# Tuning a minibinder against a discoidin domain-containing protein

An arginine in one of the target's loops was the most distinctive residue of this site. Its long side chain offers both a greasy stem to lean against and a charged tip to pair with acids. The target was a discoidin domain-containing protein from Victivallis vadensis, possibly just one domain of it, and the binder was an 88-residue minibinder. All the structures and effects on binding described here were computed, not measured.

Target sequence: MKRTLFPAVLAASSLGLIAAGPAAAPAENLALGKNVSASTVESERLRAENAVDGKTNTRWQAKYYDNQWFTVDLGKPCAVGRVVLIWGSSAAKEFKIELSNDNKTWKEAFARKDGKLEMGKESFTFAPQEARYVRMNGRTRVGRAGFSIVEFEIYEK

Starting binder: SKEKLKKQKKEITKIYKDAVKELKKVAKEAKTAKELNKMLDDVVVKADRLFFQFFPEMQNHPLIKKFYIELNKLADKLDKEAEKKEKQ

That arginine, Arg144, initially formed salt bridges with the binder's Asp41 in helix 2 and Asp76 and Asp79 in helix 3. Every swap was made in the binder and compared with the current lead, the best design up to that point.

## Trial 1: Position 52

Serine in place of Phe52, in helix 2, was predicted to be harmless. The phenyl ring had rested against the target's Arg59, whereas serine only grazed that residue and Arg45. The ring apparently contributed little here, and the starting design remained the current lead.

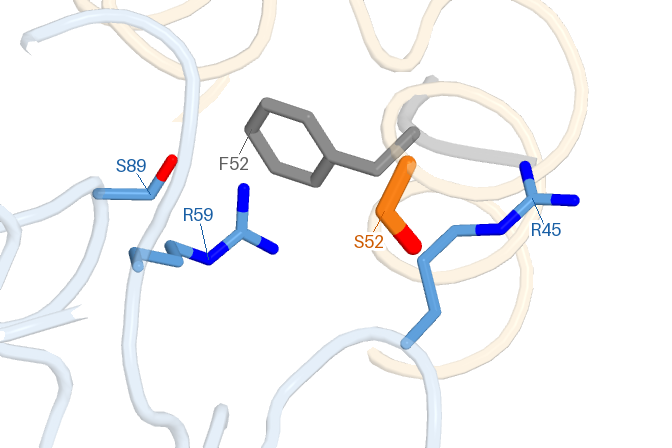
Serine in place of Phe52 near the target's Arg45, Arg59 and Ser89, with the old side chain gray, the new one orange and target residues blue. Each close-up shows one of several predicted models, with close polar atoms joined by dashes; the discussion ignores those that don't recur across predictions.

## Trial 2: Positions 37, 52 and 84

Aspartate in place of Asn37, tyrosine in place of Phe52 and glutamate in place of Lys84 left predicted affinity about level. Asp37, in helix 2, turned a glancing contact with the target's Arg144 into a salt bridge and a backbone hydrogen bond. Tyr52 added hydrogen bonds to the target's Arg59 and Ser89, while position 84 in helix 3 stayed out of contact. Extra bonds did not guarantee a gain, and the swaps were set aside.

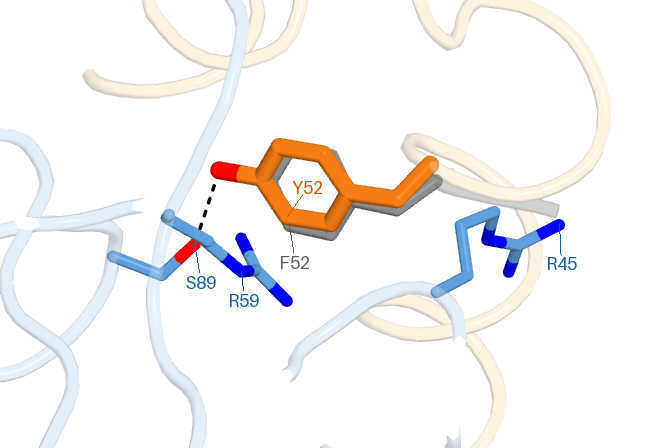
Tyrosine in place of Phe52, with the target's Arg45, Arg59 and Ser89.

## Trial 3: Position 75

Valine in place of Ala75, in helix 3, was computed to be unfavorable. Both side chains lay against the target's Arg144, but with valine the binder shifted, and its Tyr68 lost contacts with the target's Ser90, Leu117 and Ala145. A branched side chain may have been too bulky here, so alanine stayed.

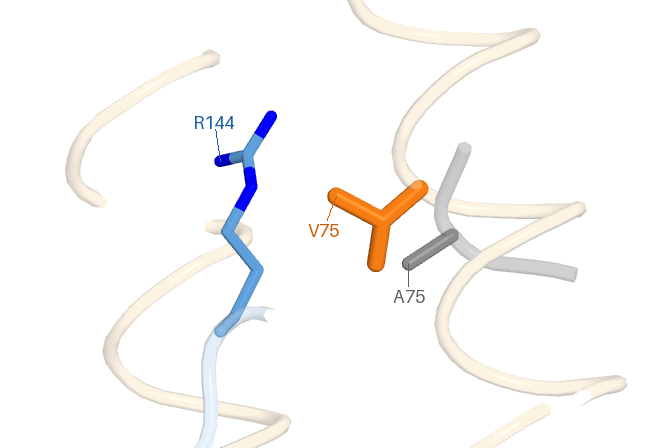
Valine in place of Ala75, beside the target's Arg144.

## Trial 4: Positions 72 and 79

With phenylalanine in place of Asn72 and asparagine in place of Asp79, both in helix 3, the modelled interface deteriorated. Phe72 traded a hydrogen bond to the backbone of the target's Arg144 for nonpolar contact with that residue and Leu117. Uncharged Asn79 lost the salt bridge to Arg144. Either swap could have been responsible, and neither was kept.

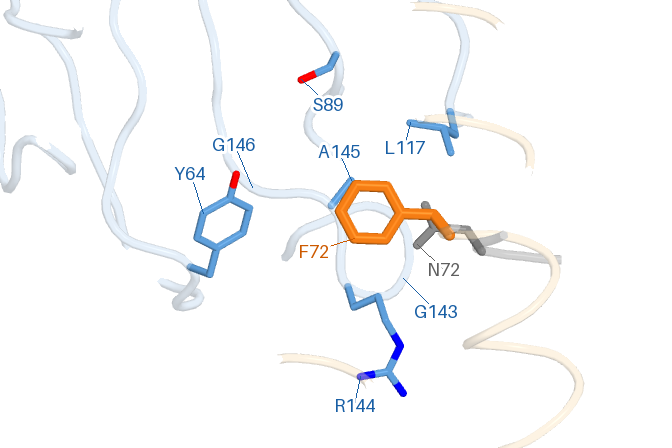
Phenylalanine in place of Asn72, with target residues including Leu117, Gly143 and Arg144.

## Trial 5: Positions 45 and 75

Aspartate in place of Val45 and tyrosine in place of Ala75 produced a large predicted loss. No reliable binding arrangement emerged, so the new contacts were unknown. Val45, in helix 2, had leaned on the target's Tyr64, and Ala75 on its Arg144. Charge at a nonpolar contact and bulk in a tight space were both plausible causes, and the pair was dropped.

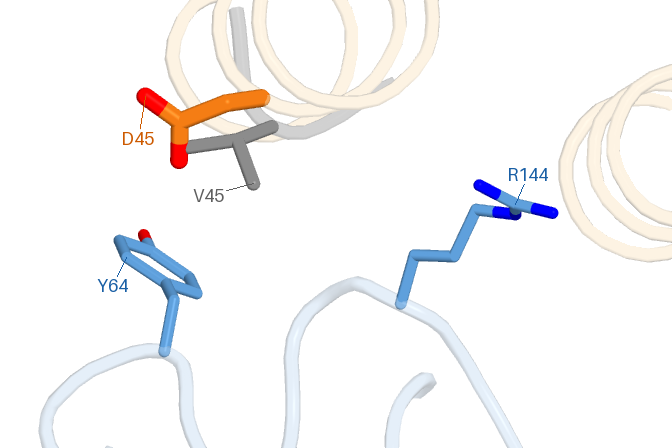
Aspartate in place of Val45, laid onto the earlier design's pose, with the target's Tyr64 and Arg144.

## Trial 6: Positions 39, 52 and 60

Lysine in place of Met39, tyrosine in place of Phe52 and methionine in place of Asn60 raised predicted affinity. Tyr52 lay against the target's Ser89 as well as Arg59. The binder also shifted, and its Asn37 gained a hydrogen bond to the target's Arg144. Position 39 in helix 2 and position 60 in a loop made no steady contact before or after. No single swap could be credited, and all three entered the current lead.

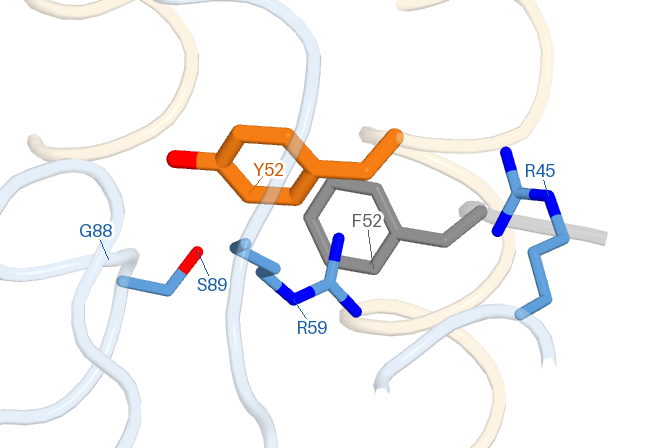
Tyrosine in place of Phe52, with the target's Arg45, Arg59, Gly88 and Ser89.

## Trial 7: Positions 48 and 58

Proline in place of Asp48 and leucine in place of Met58 were predicted to be very harmful. Asp48, in helix 2, had hydrogen-bonded to the target's Ser89 and touched Ala145. Proline did neither, and the binder moved. Loop position 58 was out of contact either way. Proline's tendency to disrupt helices made it the likelier cause, though it was not tested alone. Both swaps were discarded.

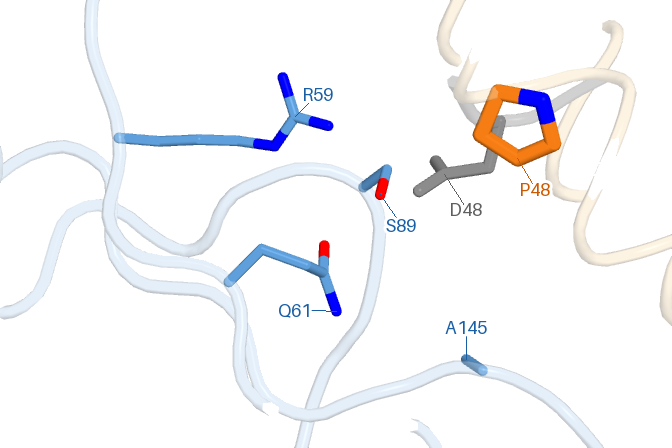
Proline in place of Asp48, with the target's Arg59, Gln61, Ser89 and Ala145.

## Trial 8: Position 79

Leucine in place of Asp79 made little difference to predicted affinity. The salt bridge to the target's Arg144 gave way to a faint touch, suggesting that this design could spare it. The current lead kept its aspartate.

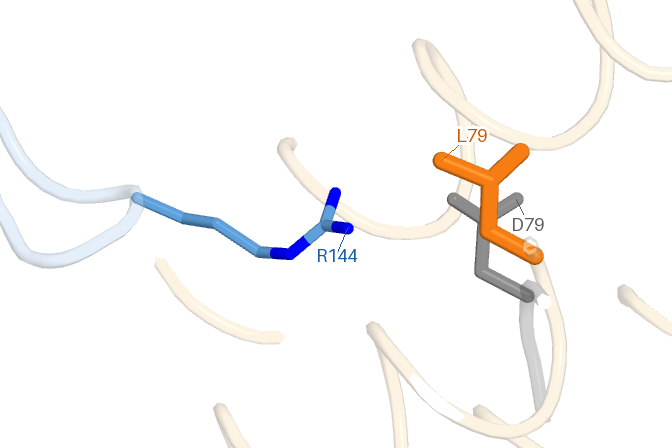
Leucine in place of Asp79, near the target's Arg144.

## Trial 9: Positions 40, 45 and 76

Tryptophan in place of Leu40, tyrosine in place of Val45 and tryptophan in place of Asp76 were computed to be strongly unfavorable. The variant had no dependable docked position. Previously, Leu40 in helix 2 had brushed the target's Arg144, Asp76 had paired with its charge, and Val45 had met the target's Tyr64. The large rings may have crowded the site while removing a salt bridge. None was retained.

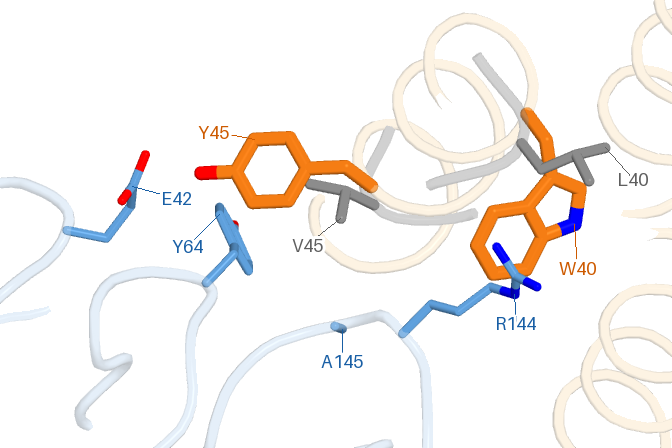
Tyrosine in place of Val45 and tryptophan in place of Leu40, laid onto the earlier design's pose, with the target's Glu42, Tyr64, Arg144 and Ala145.

## Trial 10: Positions 37 and 84

With aspartate in place of Asn37 and glutamate in place of Lys84, the modelled interface improved. Position 37 went from hydrogen bonding with the target's Arg144 to making both a salt bridge and a backbone hydrogen bond. The binder's Leu40 settled against that arginine, and its Glu57 reached the target's Thr56. Glu84 made no steady contact, although both swaps made the binder more negative, which may have suited this arginine-rich site.

The pair joined the current lead. It had brought no gain as part of trial 2, so its value seemed to depend on the surrounding sequence.

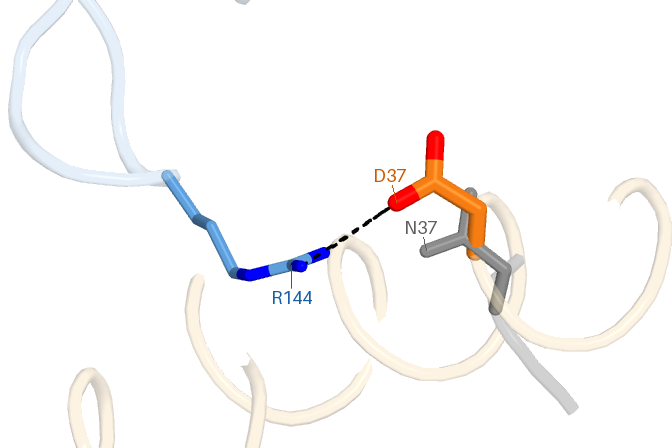
Aspartate in place of Asn37, beside the target's Arg144.

## Trial 11: Positions 49, 72 and 79

Predicted affinity fell sharply with tyrosine in place of Arg49, leucine in place of Asn72 and glutamate in place of Asp79. No trustworthy complex was obtained. Arg49, in helix 2, had formed a salt bridge with the target's Glu42 and a hydrogen bond with Tyr64. Leucine could not supply Asn72's side-chain hydrogen bonding, while Glu79 kept the charge but lengthened its reach. The effects could not be separated, and all three swaps were dropped.

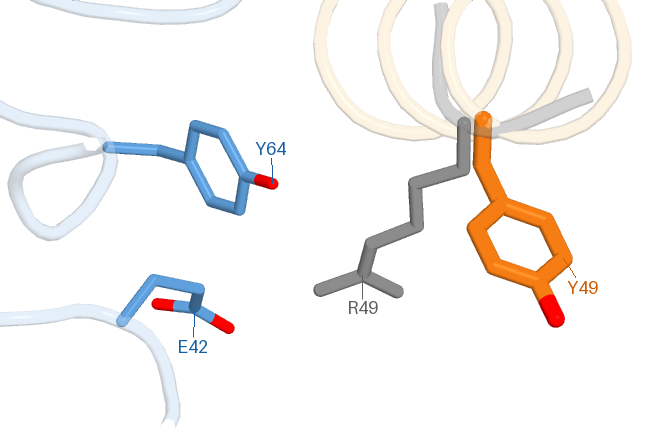
Tyrosine in place of Arg49, laid onto the earlier design's pose, with the target's Glu42 and Tyr64.

## Trial 12: Positions 76 and 79

Threonine in place of Asp76 and leucine in place of Asp79 brought a large predicted loss. Both salt bridges from helix 3 to the target's Arg144 vanished, with Thr76 out of contact and Leu79 barely reaching. Weaker charge pairing was a plausible reason, and both aspartates stayed.

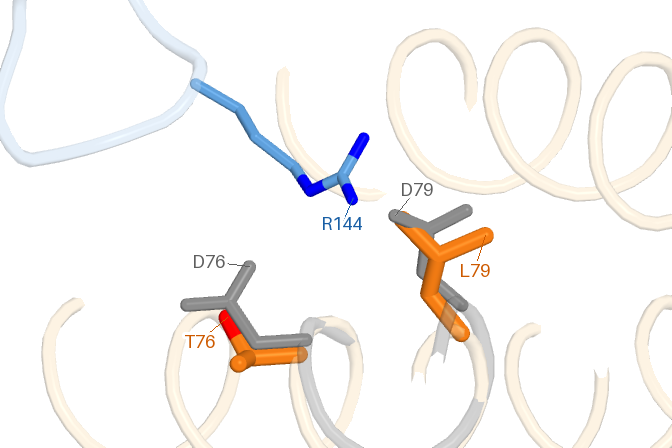
Threonine in place of Asp76 and leucine in place of Asp79, near the target's Arg144.

## Trial 13: Position 79

Leucine in place of Asp79, on its own, was predicted to be very harmful. The salt bridge to the target's Arg144 disappeared, as did contacts from the binder's Pro56 and Glu57 to the target's Asn57 and Thr56, respectively. The same swap had been tolerated in trial 8, before positions 37 and 84 changed, and the contacts did not fully explain the difference. Asp79 stayed. Since leucine alone could cause such a loss, trial 12 said little about Thr76.

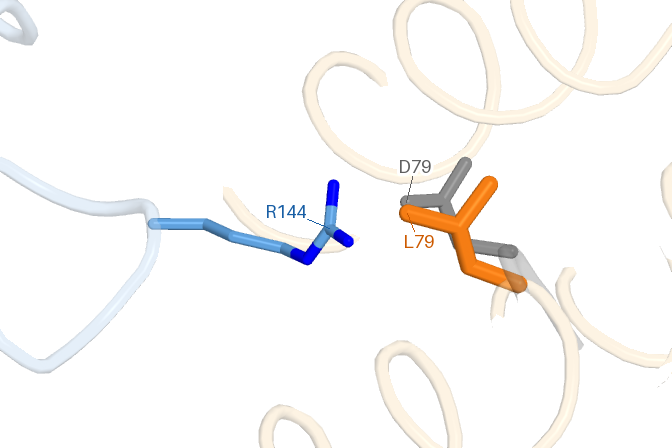
Leucine in place of Asp79, with the target's Arg144.

## Trial 14: Positions 48 and 57

Asparagine in place of Asp48 and arginine in place of Glu57 made the modelled interface deteriorate badly. Asn48 preserved the contacts with the target's Ser89 and Ala145, but Arg57, in the binder's loop, let go of the target's Thr56 and Asn57. Both swaps made the binder more positive near the target's Arg59, a possible cause. Neither was adopted.

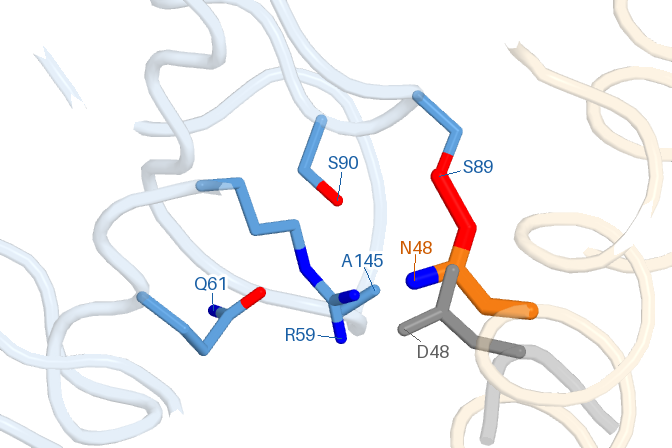
Asparagine in place of Asp48, with target residues including Arg59, Ser89 and Ala145.

## Trial 15: Positions 61, 79 and 84

Tryptophan in place of His61, leucine in place of Asp79 and lysine in place of Glu84 were computed to be highly unfavorable. Unlike histidine, Trp61 reached from the loop to the target's Ile86 and Gly120, and the binder shifted. Position 84 remained out of contact, while Leu79 again gave up the salt bridge to the target's Arg144. That swap had been costly alone, so tryptophan's own effect was unclear. The current lead stood.

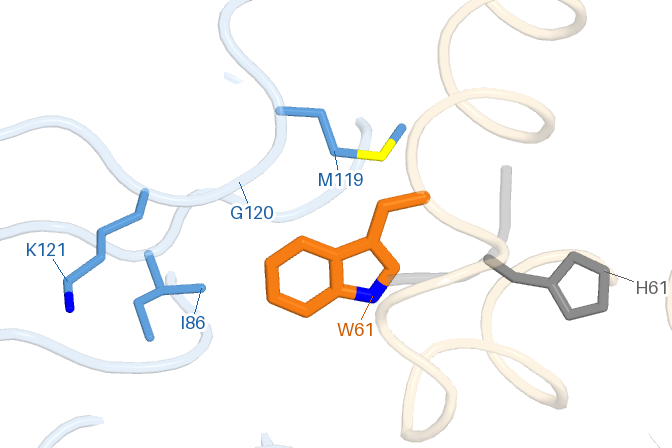
Tryptophan in place of His61, with the target's Ile86, Met119, Gly120 and Lys121.

## Trial 16: Position 51

Leucine in place of Phe51, in helix 2, gave a predicted gain. Neither side chain steadily touched the target, so the effect was probably indirect, perhaps through packing within the binder. The binder's Asp48 took over from Arg49 in hydrogen bonding to the target's Tyr64, and its Tyr52 bonded to the backbone of the target's Arg45. Glu57 of the binder lost the target's Thr56, suggesting that this contact was dispensable. The swap was kept.

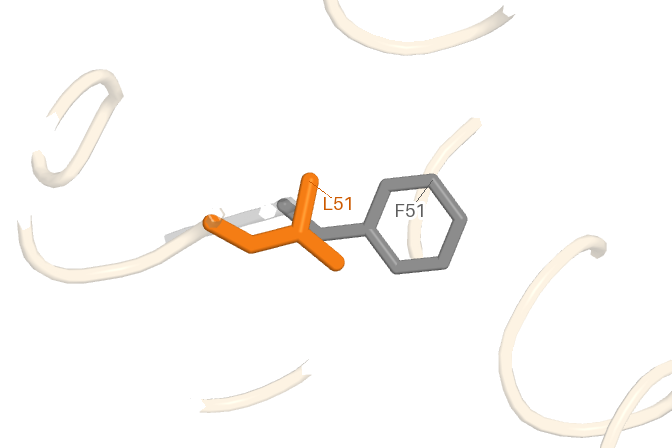
Leucine in place of Phe51, with no target residue close enough to be drawn.

## The resulting design

The design from trial 16 was the best overall, with a confidently modelled interface and a large predicted gain over the start. It carried Asp37, Lys39, Leu51, Tyr52, Met60 and Glu84.

Final binder: SKEKLKKQKKEITKIYKDAVKELKKVAKEAKTAKELDKKLDDVVVKADRLLYQFFPEMQMHPLIKKFYIELNKLADKLDKEAEEKEKQ

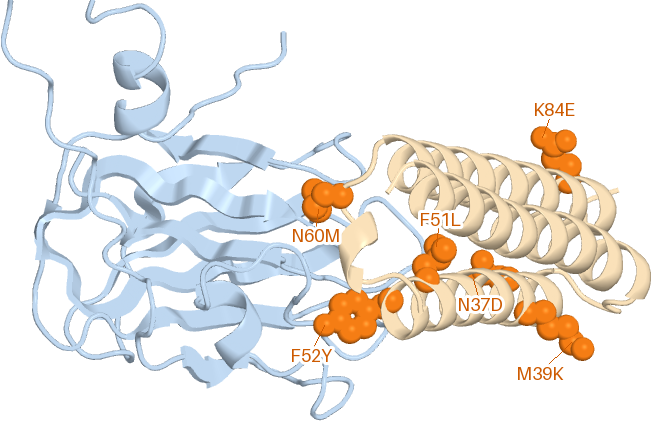
The whole final complex, with the target pale blue, the binder pale orange and side chains that differ from the start as orange spheres.

## What this target wants from a binder

The predictions favored surrounding the target's Arg144 with acids at binder positions 37, 41, 76 and 79. Leu40, Val44 and a small Ala75 lay against it, and Asn72 hydrogen-bonded to its backbone. Among the acids, only Asp79 was tested alone, and it mattered greatly in one design but little in another.

Along helix 2, the favored design placed a compact, nonpolar Val45 on the target's Tyr64, an acidic Asp48 by its Arg59 and Ser89, and a basic Arg49 opposite its Glu42. The binder's Tyr52 covered the target's Leu46, Thr58 and Arg59. Its Met60 eventually met a nonpolar patch formed by the target's Ile86, Met119 and Val150, and its Tyr68 rested on the target's Ser89 and Met119. Leucine was preferred over phenylalanine at position 51, outside the interface.

The predictions argued against added bulk at position 75 and against removing Asp79 from the later designs. More tentatively, since these swaps came in groups, they disfavored proline in helix 2, charge or large rings at position 45, nonpolar residues at position 72, and loss of the acids at positions 48 and 57.